# Mutational analysis of an antibody Fv designed against SdhE

The target was the bacterial FAD assembly factor SdhE.

Target sequence: MNNLIKKLQYRSNHRGTKEMDLLIGGFATENLKKMTLEELKEFEILLNFTDKELSSWLVDNKKNNDLENFSISNKIKEFKLKF

Starting Fv: VH: EVQLVESGGGLVQPGGSLRLSCAASGFTNNDYFDNWVRQAPGKGLEWVGEIGEQNGNVTTHYAESVKGRFTISRDDSKNSLYLQMNSLKTEDTAVYYCARVEVIENEDGSYYIRMGPWGQGTTVTVSS VL: DIVMTQTPLSLSVTPGQPASISCKSSQSVQYEPDDIFLNWVLQKPGQSPQRLIYENSNRASGVPDRFSGSGSGTDFTLKISRVEAEDVGVYYCMQIFLAPTFGQGTKLEIK

Predicted starting complex, target first:
Amino acid sequence: MNNLIKKLQYRSNHRGTKEMDLLIGGFATENLKKMTLEELKEFEILLNFTDKELSSWLVDNKKNNDLENFSISNKIKEFKLKF
Amino acid sequence: EVQLVESGGGLVQPGGSLRLSCAASGFTNNDYFDNWVRQAPGKGLEWVGEIGEQNGNVTTHYAESVKGRFTISRDDSKNSLYLQMNSLKTEDTAVYYCARVEVIENEDGSYYIRMGPWGQGTTVTVSS
Amino acid sequence: DIVMTQTPLSLSVTPGQPASISCKSSQSVQYEPDDIFLNWVLQKPGQSPQRLIYENSNRASGVPDRFSGSGSGTDFTLKISRVEAEDVGVYYCMQIFLAPTFGQGTKLEIK
Repeated sequence: MNNLIKKLQYRSNHRGTKEMDLLIGGFATENLKKMTLEELKEFEILLNFTDKELSSWLVDNKKNNDLENFSISNKIKEFKLKF
Repeated sequence: EVQLVESGGGLVQPGGSLRLSCAASGFTNNDYFDNWVRQAPGKGLEWVGEIGEQNGNVTTHYAESVKGRFTISRDDSKNSLYLQMNSLKTEDTAVYYCARVEVIENEDGSYYIRMGPWGQGTTVTVSS
Repeated sequence: DIVMTQTPLSLSVTPGQPASISCKSSQSVQYEPDDIFLNWVLQKPGQSPQRLIYENSNRASGVPDRFSGSGSGTDFTLKISRVEAEDVGVYYCMQIFLAPTFGQGTKLEIK
């Protein structure tokens, strides 16, 4: 059965910068099938942020209250540290 | 059923610029990512770049061979896709196709992601 | 980039006989058993490319059931159970798991 995971994997791998494709796409590849439905819906909302916003948060380590509030936010930051 | 039609091809000298257009017609409720794909004479298909728009945020992605020289844009009010080509080289000579990757939601909530439709192509020749 | 390798690059088939085209990717283009980001595209002589198979095994609208796609991971196959004259053209596998890439193409001819 096809589901939201397929759409989110595609979106994660088709961002627009090499850095964001590797970071967000790599996170998605490792984690999407482990997520609950609630976590998947959070990730979908996170993917609506621009690459500038996500890079500011993950690469430049700038605080973003909206991005910090997802249950998956710490998992993404942890994945970045392994990067 | 969505149909794609390219235009704007022509003859240009090396170092020149050219802007291709791709007009979309027909209706879809599905999300999509638009692509440019080219085919050099006697050669296979080569992806050039893609553009997607998600909640007003535009994403673009380019093949290394064209990065920095080509820019993809989209005007949803005109249902049109554009390829601005700058600093053209003889190896950019090709038929250029626009093509769509459709993200299709079925009634049961499942998704298909598929390549196509394709346009008819427009020819770009870069020579002295 | 994911490199897509097709074999053979040229195929000459007697009408009514089967044909098989192999496509191998340099890394997986599959996320789950059912999430395969592989497409087959047909370019008939003098025409633009057209969708043939999406997600490895789904025939596009209007594609006869003599075409089938199979495989997983990095190894994929397009089969035509009985080749007909209208099947001539160049067949490309391509992946959309990452930035899209195409195989070299397989030219199918009738002998």

All structures and effects on binding described here were computed, and none was measured.

## Contacts around target Lys6, Tyr10 and His14

In round 1, H:F33Y in CDR-H1 was predicted to improve binding and became the reference, the design on which the next mutations were built and judged. (H: and L: mark the heavy and light chains, unprefixed residues belong to the target, and each chain is numbered sequentially.) Both rings lay against Tyr10 and His14. The added hydroxyl may have suited these partly polar neighbours, but no new contact explained the gain.

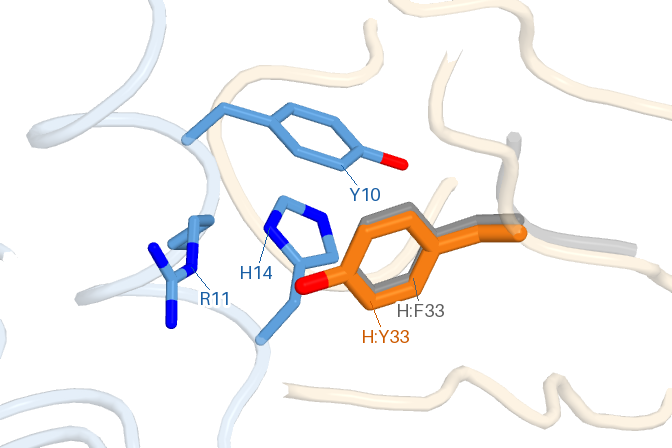
H:F33Y is shown with the old side chain in gray, the new one in orange and target Tyr10, Arg11 and His14 in blue. Only one of the repeated predictions is pictured each time, with dashes for its possible hydrogen bonds; the description keeps to bonds found in a majority of the models.

Round 2 introduced H:I113D in CDR-H3, which was predicted to impair binding severely and was discarded. H:Ile113 had rested against Lys6 and Tyr10, one helical turn apart, whereas the variant could not be placed reliably on the target. Aspartate might seem a natural partner for lysine, but the loss of nonpolar surface and the cost of burying a charge probably outweighed any attraction.

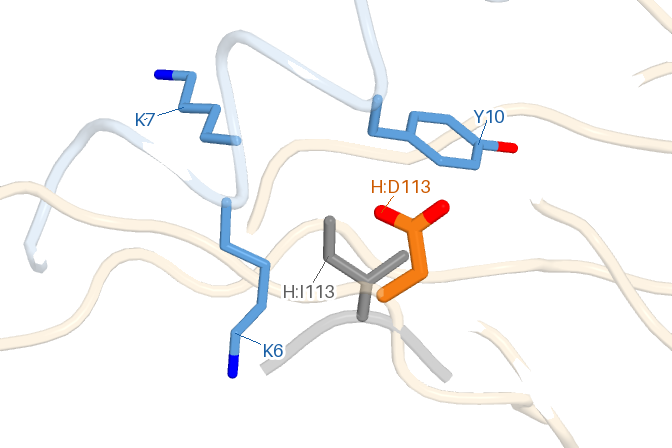
H:I113D is superposed on the reference pose beside target Lys6, Lys7 and Tyr10.

The CDR-L2 mutation of round 3, L:E55W, was predicted to be harmful, so the reference stood. L:Glu55 had packed against Lys6 and formed a salt bridge with it, while tryptophan found no stable contact. Elsewhere, H:Tyr111 gained packing on Lys6, but H:Ile113 lost its contact with that lysine, H:Tyr33 with His14 and H:Asn57 with Thr50. The bulky neutral ring removed a charge pair and appeared to unsettle the wider interface.

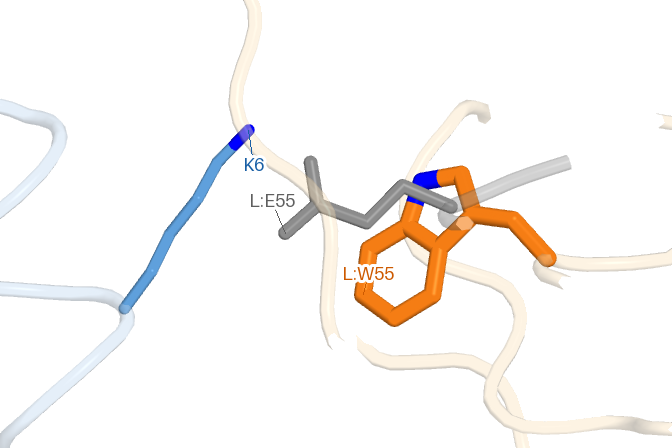
L:E55W is shown with target Lys6.

In round 4, H:E50K in CDR-H2 was predicted to impair binding and was not kept. The glutamate had contacted His14 in a target loop. The variant gave no trustworthy bound arrangement, leaving its contacts unknown, although a longer, positive side chain plausibly fitted poorly near His14 and Arg15.

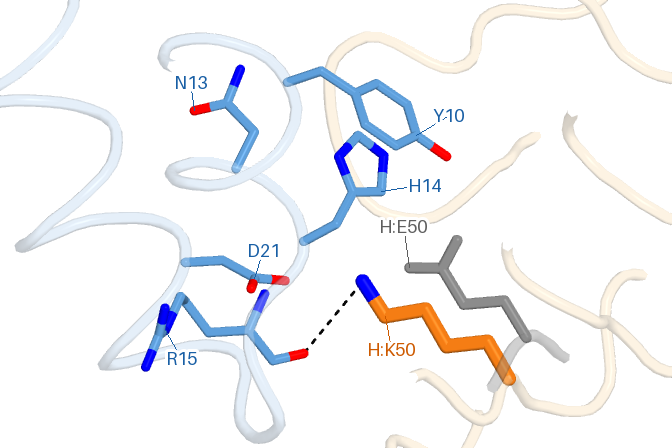
H:E50K is shown with target Tyr10, Asn13, His14, Arg15 and Asp21.

Round 5 combined CDR-L1 and CDR-L2 mutations in L:D35L/L:E55D, a pair that was predicted to be harmful and was dropped. Both original residues had packed against Lys6 and formed salt bridges with it. L:Leu35 touched Ile5 and Lys6 but could not pair with the charge, while the shorter L:Asp55 kept its salt bridge without the packing. The backbone hydrogen bond between H:Tyr111 and Lys6 also disappeared, as did the contact of L:Tyr31 with Gln9. A looser hold on Lys6 was a likely cause, though the two mutations' shares could not be separated.

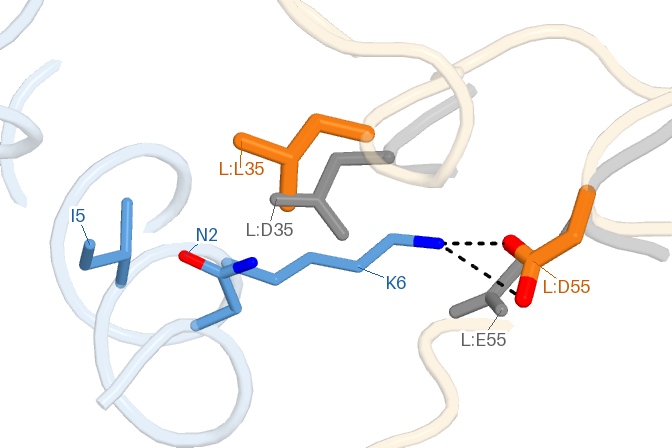
L:D35L/L:E55D is shown with target Asn2, Ile5 and Lys6.

## CDR-H3, CDR-L3 and neighbouring positions

H:V103I, made in CDR-H3 in round 6, was predicted to be helpful and entered the reference. Valine had contacted only Lys7, whereas isoleucine also reached Tyr10. Its extra carbon probably filled space against the helix, enough to offset the loss of a hydrogen bond between H:Gln54 and Arg15.

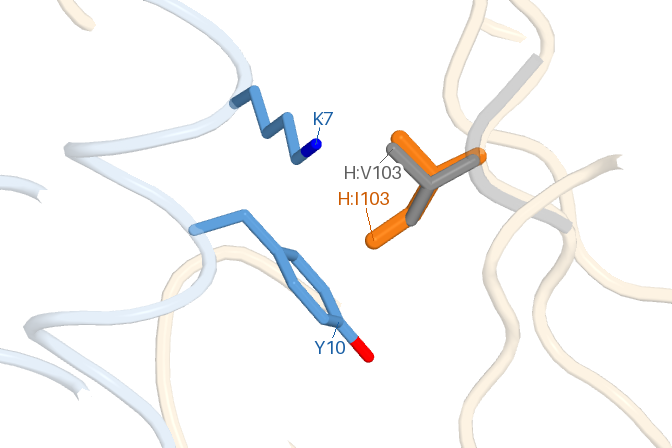
H:V103I is shown with target Lys7 and Tyr10.

Round 7 tested L:L98Y in CDR-L3, which was predicted to improve binding and was carried forward. Leucine had touched Asn13 alone. Tyrosine kept that contact, extended to the helical residues Asp21 and Leu22, and made a backbone hydrogen bond with His14. Framework residue H:His61 also gained contact with Thr17. The larger ring seemed to cover a surface that leucine could not span.

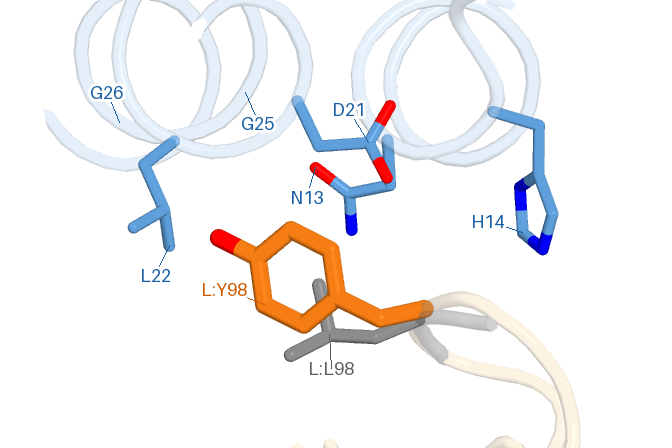
L:L98Y is shown with target Asn13, His14, Asp21, Leu22, Gly25 and Gly26.

In round 8, H:I113V/L:D35N, in CDR-H3 and CDR-L1, was predicted to be harmful and left the reference unchanged. The smaller H:Val113 still met Tyr10 but no longer Lys6, and the neutral L:Asn35 stayed against Lys6 without a salt bridge. Each conservative change thus took an interaction from the same lysine, and either or both could have caused the decline.

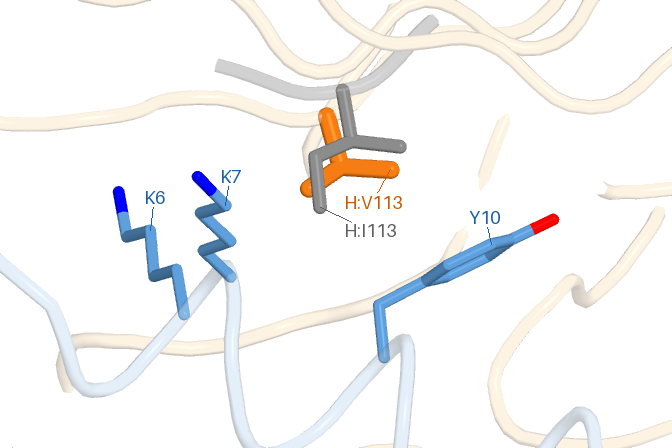
H:I113V is shown with target Lys6, Lys7 and Tyr10.

The round 9 pair, H:I113V/L:F97V in CDR-H3 and CDR-L3, was predicted to impair binding greatly and was set aside. Here H:Val113 retained both Lys6 and Tyr10. L:Val97 preserved the backbone hydrogen bond with Asn13 but lacked the phenylalanine's packing against Gln9. CDR-L1 contacts also shifted: L:Tyr31 lost Ile5 and a hydrogen bond to the Lys33 backbone while gaining one to Asn13, and L:Asp34 gained a backbone hydrogen bond with Lys6. The ring of L:Phe97 may have helped position that loop, although its removal was not tested alone.

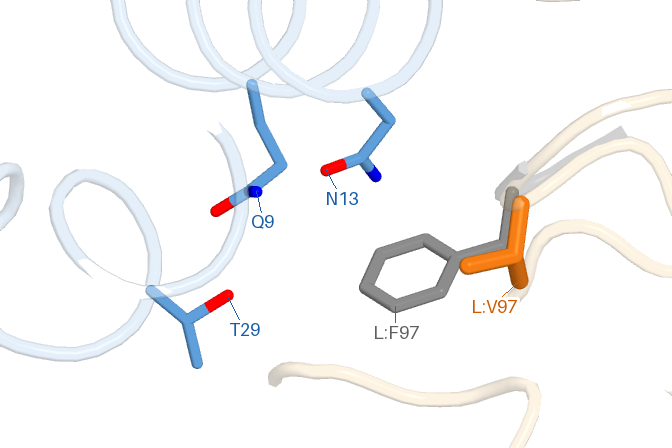
L:F97V is shown with target Gln9, Asn13 and Thr29.

Round 10 restored the starting CDR-H1 residue with H:Y33F. This was predicted to be harmful, and tyrosine was retained. Packing against Tyr10 and His14 again persisted, so the contacts offered no explanation, but the hydroxyl had now been preferred in two backgrounds.

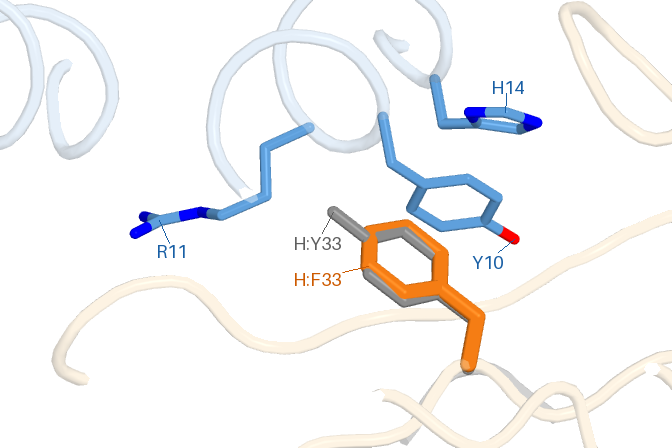
H:Y33F is shown with target Tyr10, Arg11 and His14.

In round 11, the CDR-L3 pair L:F97H/L:A99G was predicted to be very harmful and was not adopted. Histidine kept the Gln9 packing and the backbone hydrogen bond with Asn13, and added another hydrogen bond to Asn13. Glycine, like alanine, only grazed Asn13 and His14. The losses lay elsewhere, in the packing of H:His61 against Gly16 and Thr17 and the salt bridge between L:Glu32 and Lys33. A more polar ring, a more flexible backbone or both may have altered how the Fv sat on the target.

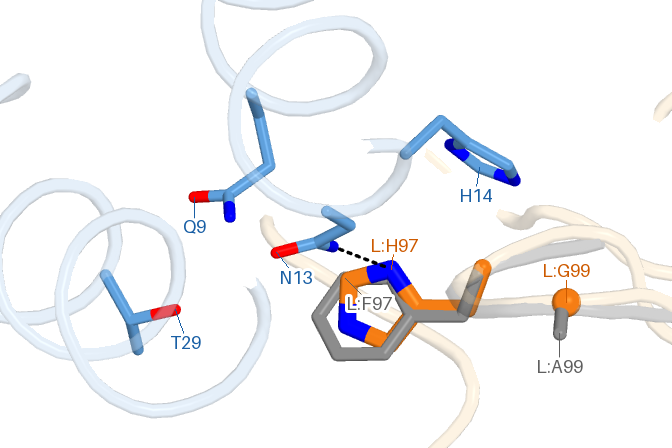
L:F97H/L:A99G is shown with target Gln9, Asn13, His14 and Thr29.

Round 12 brought H:Y112T/L:F97Y, in CDR-H3 and CDR-L3, which was predicted to improve binding and became the reference. H:Thr112 made only marginal contact with Lys6, as the tyrosine had. L:Tyr97 kept the backbone hydrogen bond with Asn13 but gave up the packing against Gln9. These contacts did not account for the gain, and neither mutation could be credited alone. The result did suggest that losing Gln9 packing was insufficient to explain round 9.

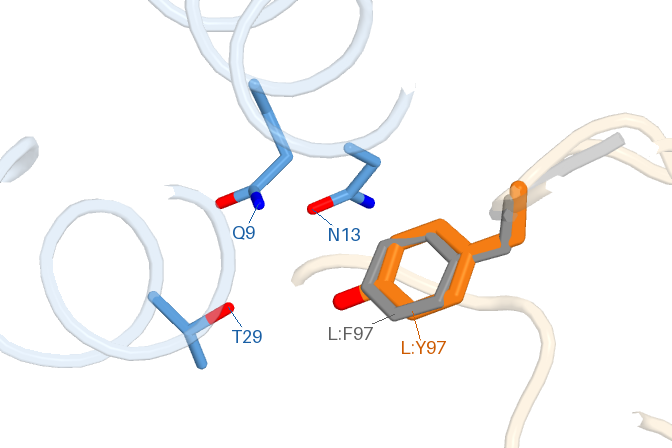
L:F97Y is shown with target Gln9, Asn13 and Thr29.

## Contacts across the heavy-chain loops

H:D31E, the CDR-H1 mutation of round 13, was predicted to be harmless but of no clear benefit, and the reference was kept. Either acid formed a salt bridge with Lys7, and in the variant H:Tyr111 added a hydrogen bond to that lysine. The flexible lysine side chain apparently accommodated both lengths.

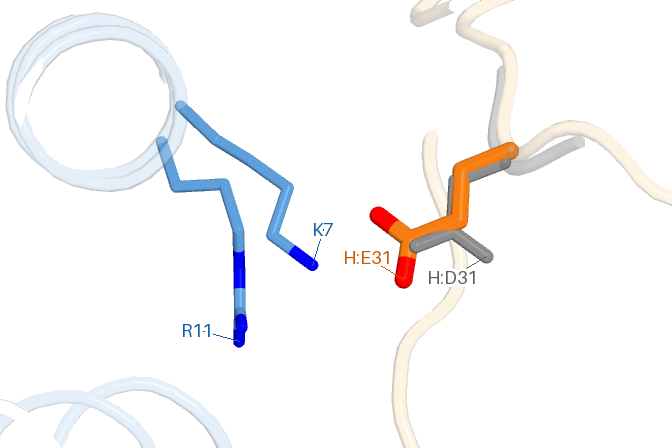
H:D31E is shown with target Lys7 and Arg11.

In round 14, H:T59Q/H:S110M, in CDR-H2 and CDR-H3, was predicted to leave binding essentially unchanged and was not carried forward. Glutamine exchanged the threonine's packing against Arg15 for a hydrogen bond to Asp51. Methionine settled against Asn3, which serine had only brushed, and H:Gln54 gained a hydrogen bond to Arg11. The new interactions may merely have repaid the lost packing and the cost of ordering longer side chains.

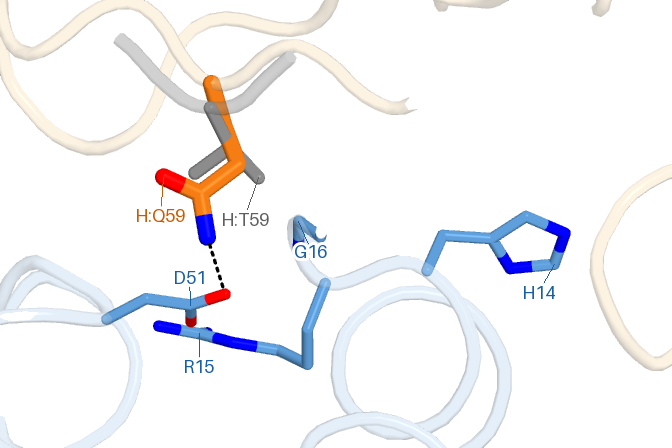
H:T59Q is shown with target His14, Arg15, Gly16 and Asp51.

Round 15 applied H:I113D to the current reference, where it was again predicted to impair binding severely and was rejected. Isoleucine had still packed against Lys6 and Tyr10, and no dependable complex emerged with aspartate. The mutations accepted since round 2 evidently had not made a carboxylate tolerable at this CDR-H3 position.

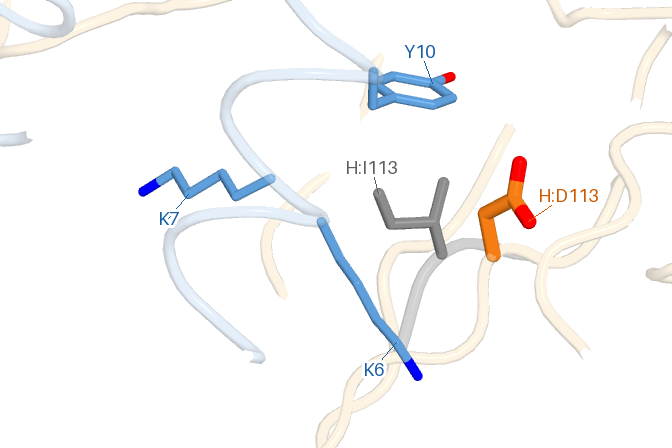
H:I113D is shown with target Lys6, Lys7 and Tyr10.

## The whole interface

The best design was the reference established in round 12, which carried H:F33Y/H:V103I/H:Y112T/L:F97Y/L:L98Y. It was predicted to bind far better than the starting Fv, and its interface was modelled with confidence.

Final Fv: VH: EVQLVESGGGLVQPGGSLRLSCAASGFTNNDYYDNWVRQAPGKGLEWVGEIGEQNGNVTTHYAESVKGRFTISRDDSKNSLYLQMNSLKTEDTAVYYCARVEIIENEDGSYTIRMGPWGQGTTVTVSS VL: DIVMTQTPLSLSVTPGQPASISCKSSQSVQYEPDDIFLNWVLQKPGQSPQRLIYENSNRASGVPDRFSGSGSGTDFTLKISRVEAEDVGVYYCMQIYYAPTFGQGTKLEIK

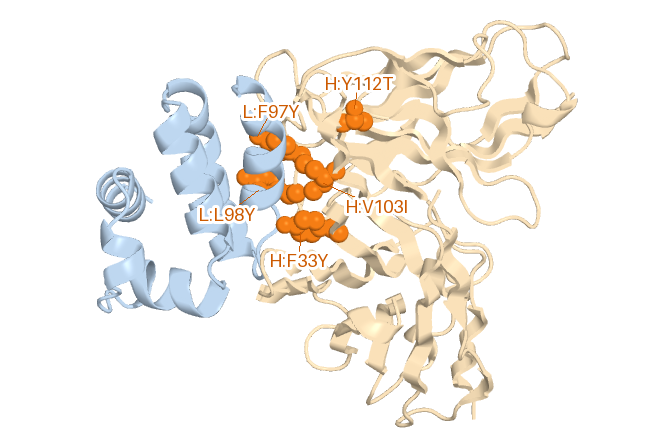
The final complex is shown with the target in pale blue, the Fv in pale orange and the side chains that differ from the start as orange spheres.

Overall, the predictions favored nonpolar and aromatic cover for the helical face bearing Lys6, Lys7 and Tyr10. Tyr10 was surrounded by H:Tyr33, H:Val101, H:Ile103, H:Ile113, L:Phe37 and L:Ile96, while H:Tyr111 lay over Asn3, Leu4 and Lys7. Tyrosine was preferred to phenylalanine at H:33, and isoleucine to valine at H:103. The favored designs also paired the lysines with acids, using L:Asp35 and L:Glu55 for Lys6 and either aspartate or glutamate at H:31 for Lys7.

Around Asn13 and His14, the predictions favored keeping H:Glu50 and placing tyrosine at L:98, from where it reached Asp21 and Leu22. Phenylalanine or tyrosine appeared suitable at L:97, although that evidence came only from paired mutations.

The changes to avoid, by the same predictions, were aspartate at H:113, lysine at H:50, variants that removed a salt bridge to Lys6, and the pairs that put valine or histidine at L:97. Added hydrogen bonds were not in themselves a sign of better predicted binding.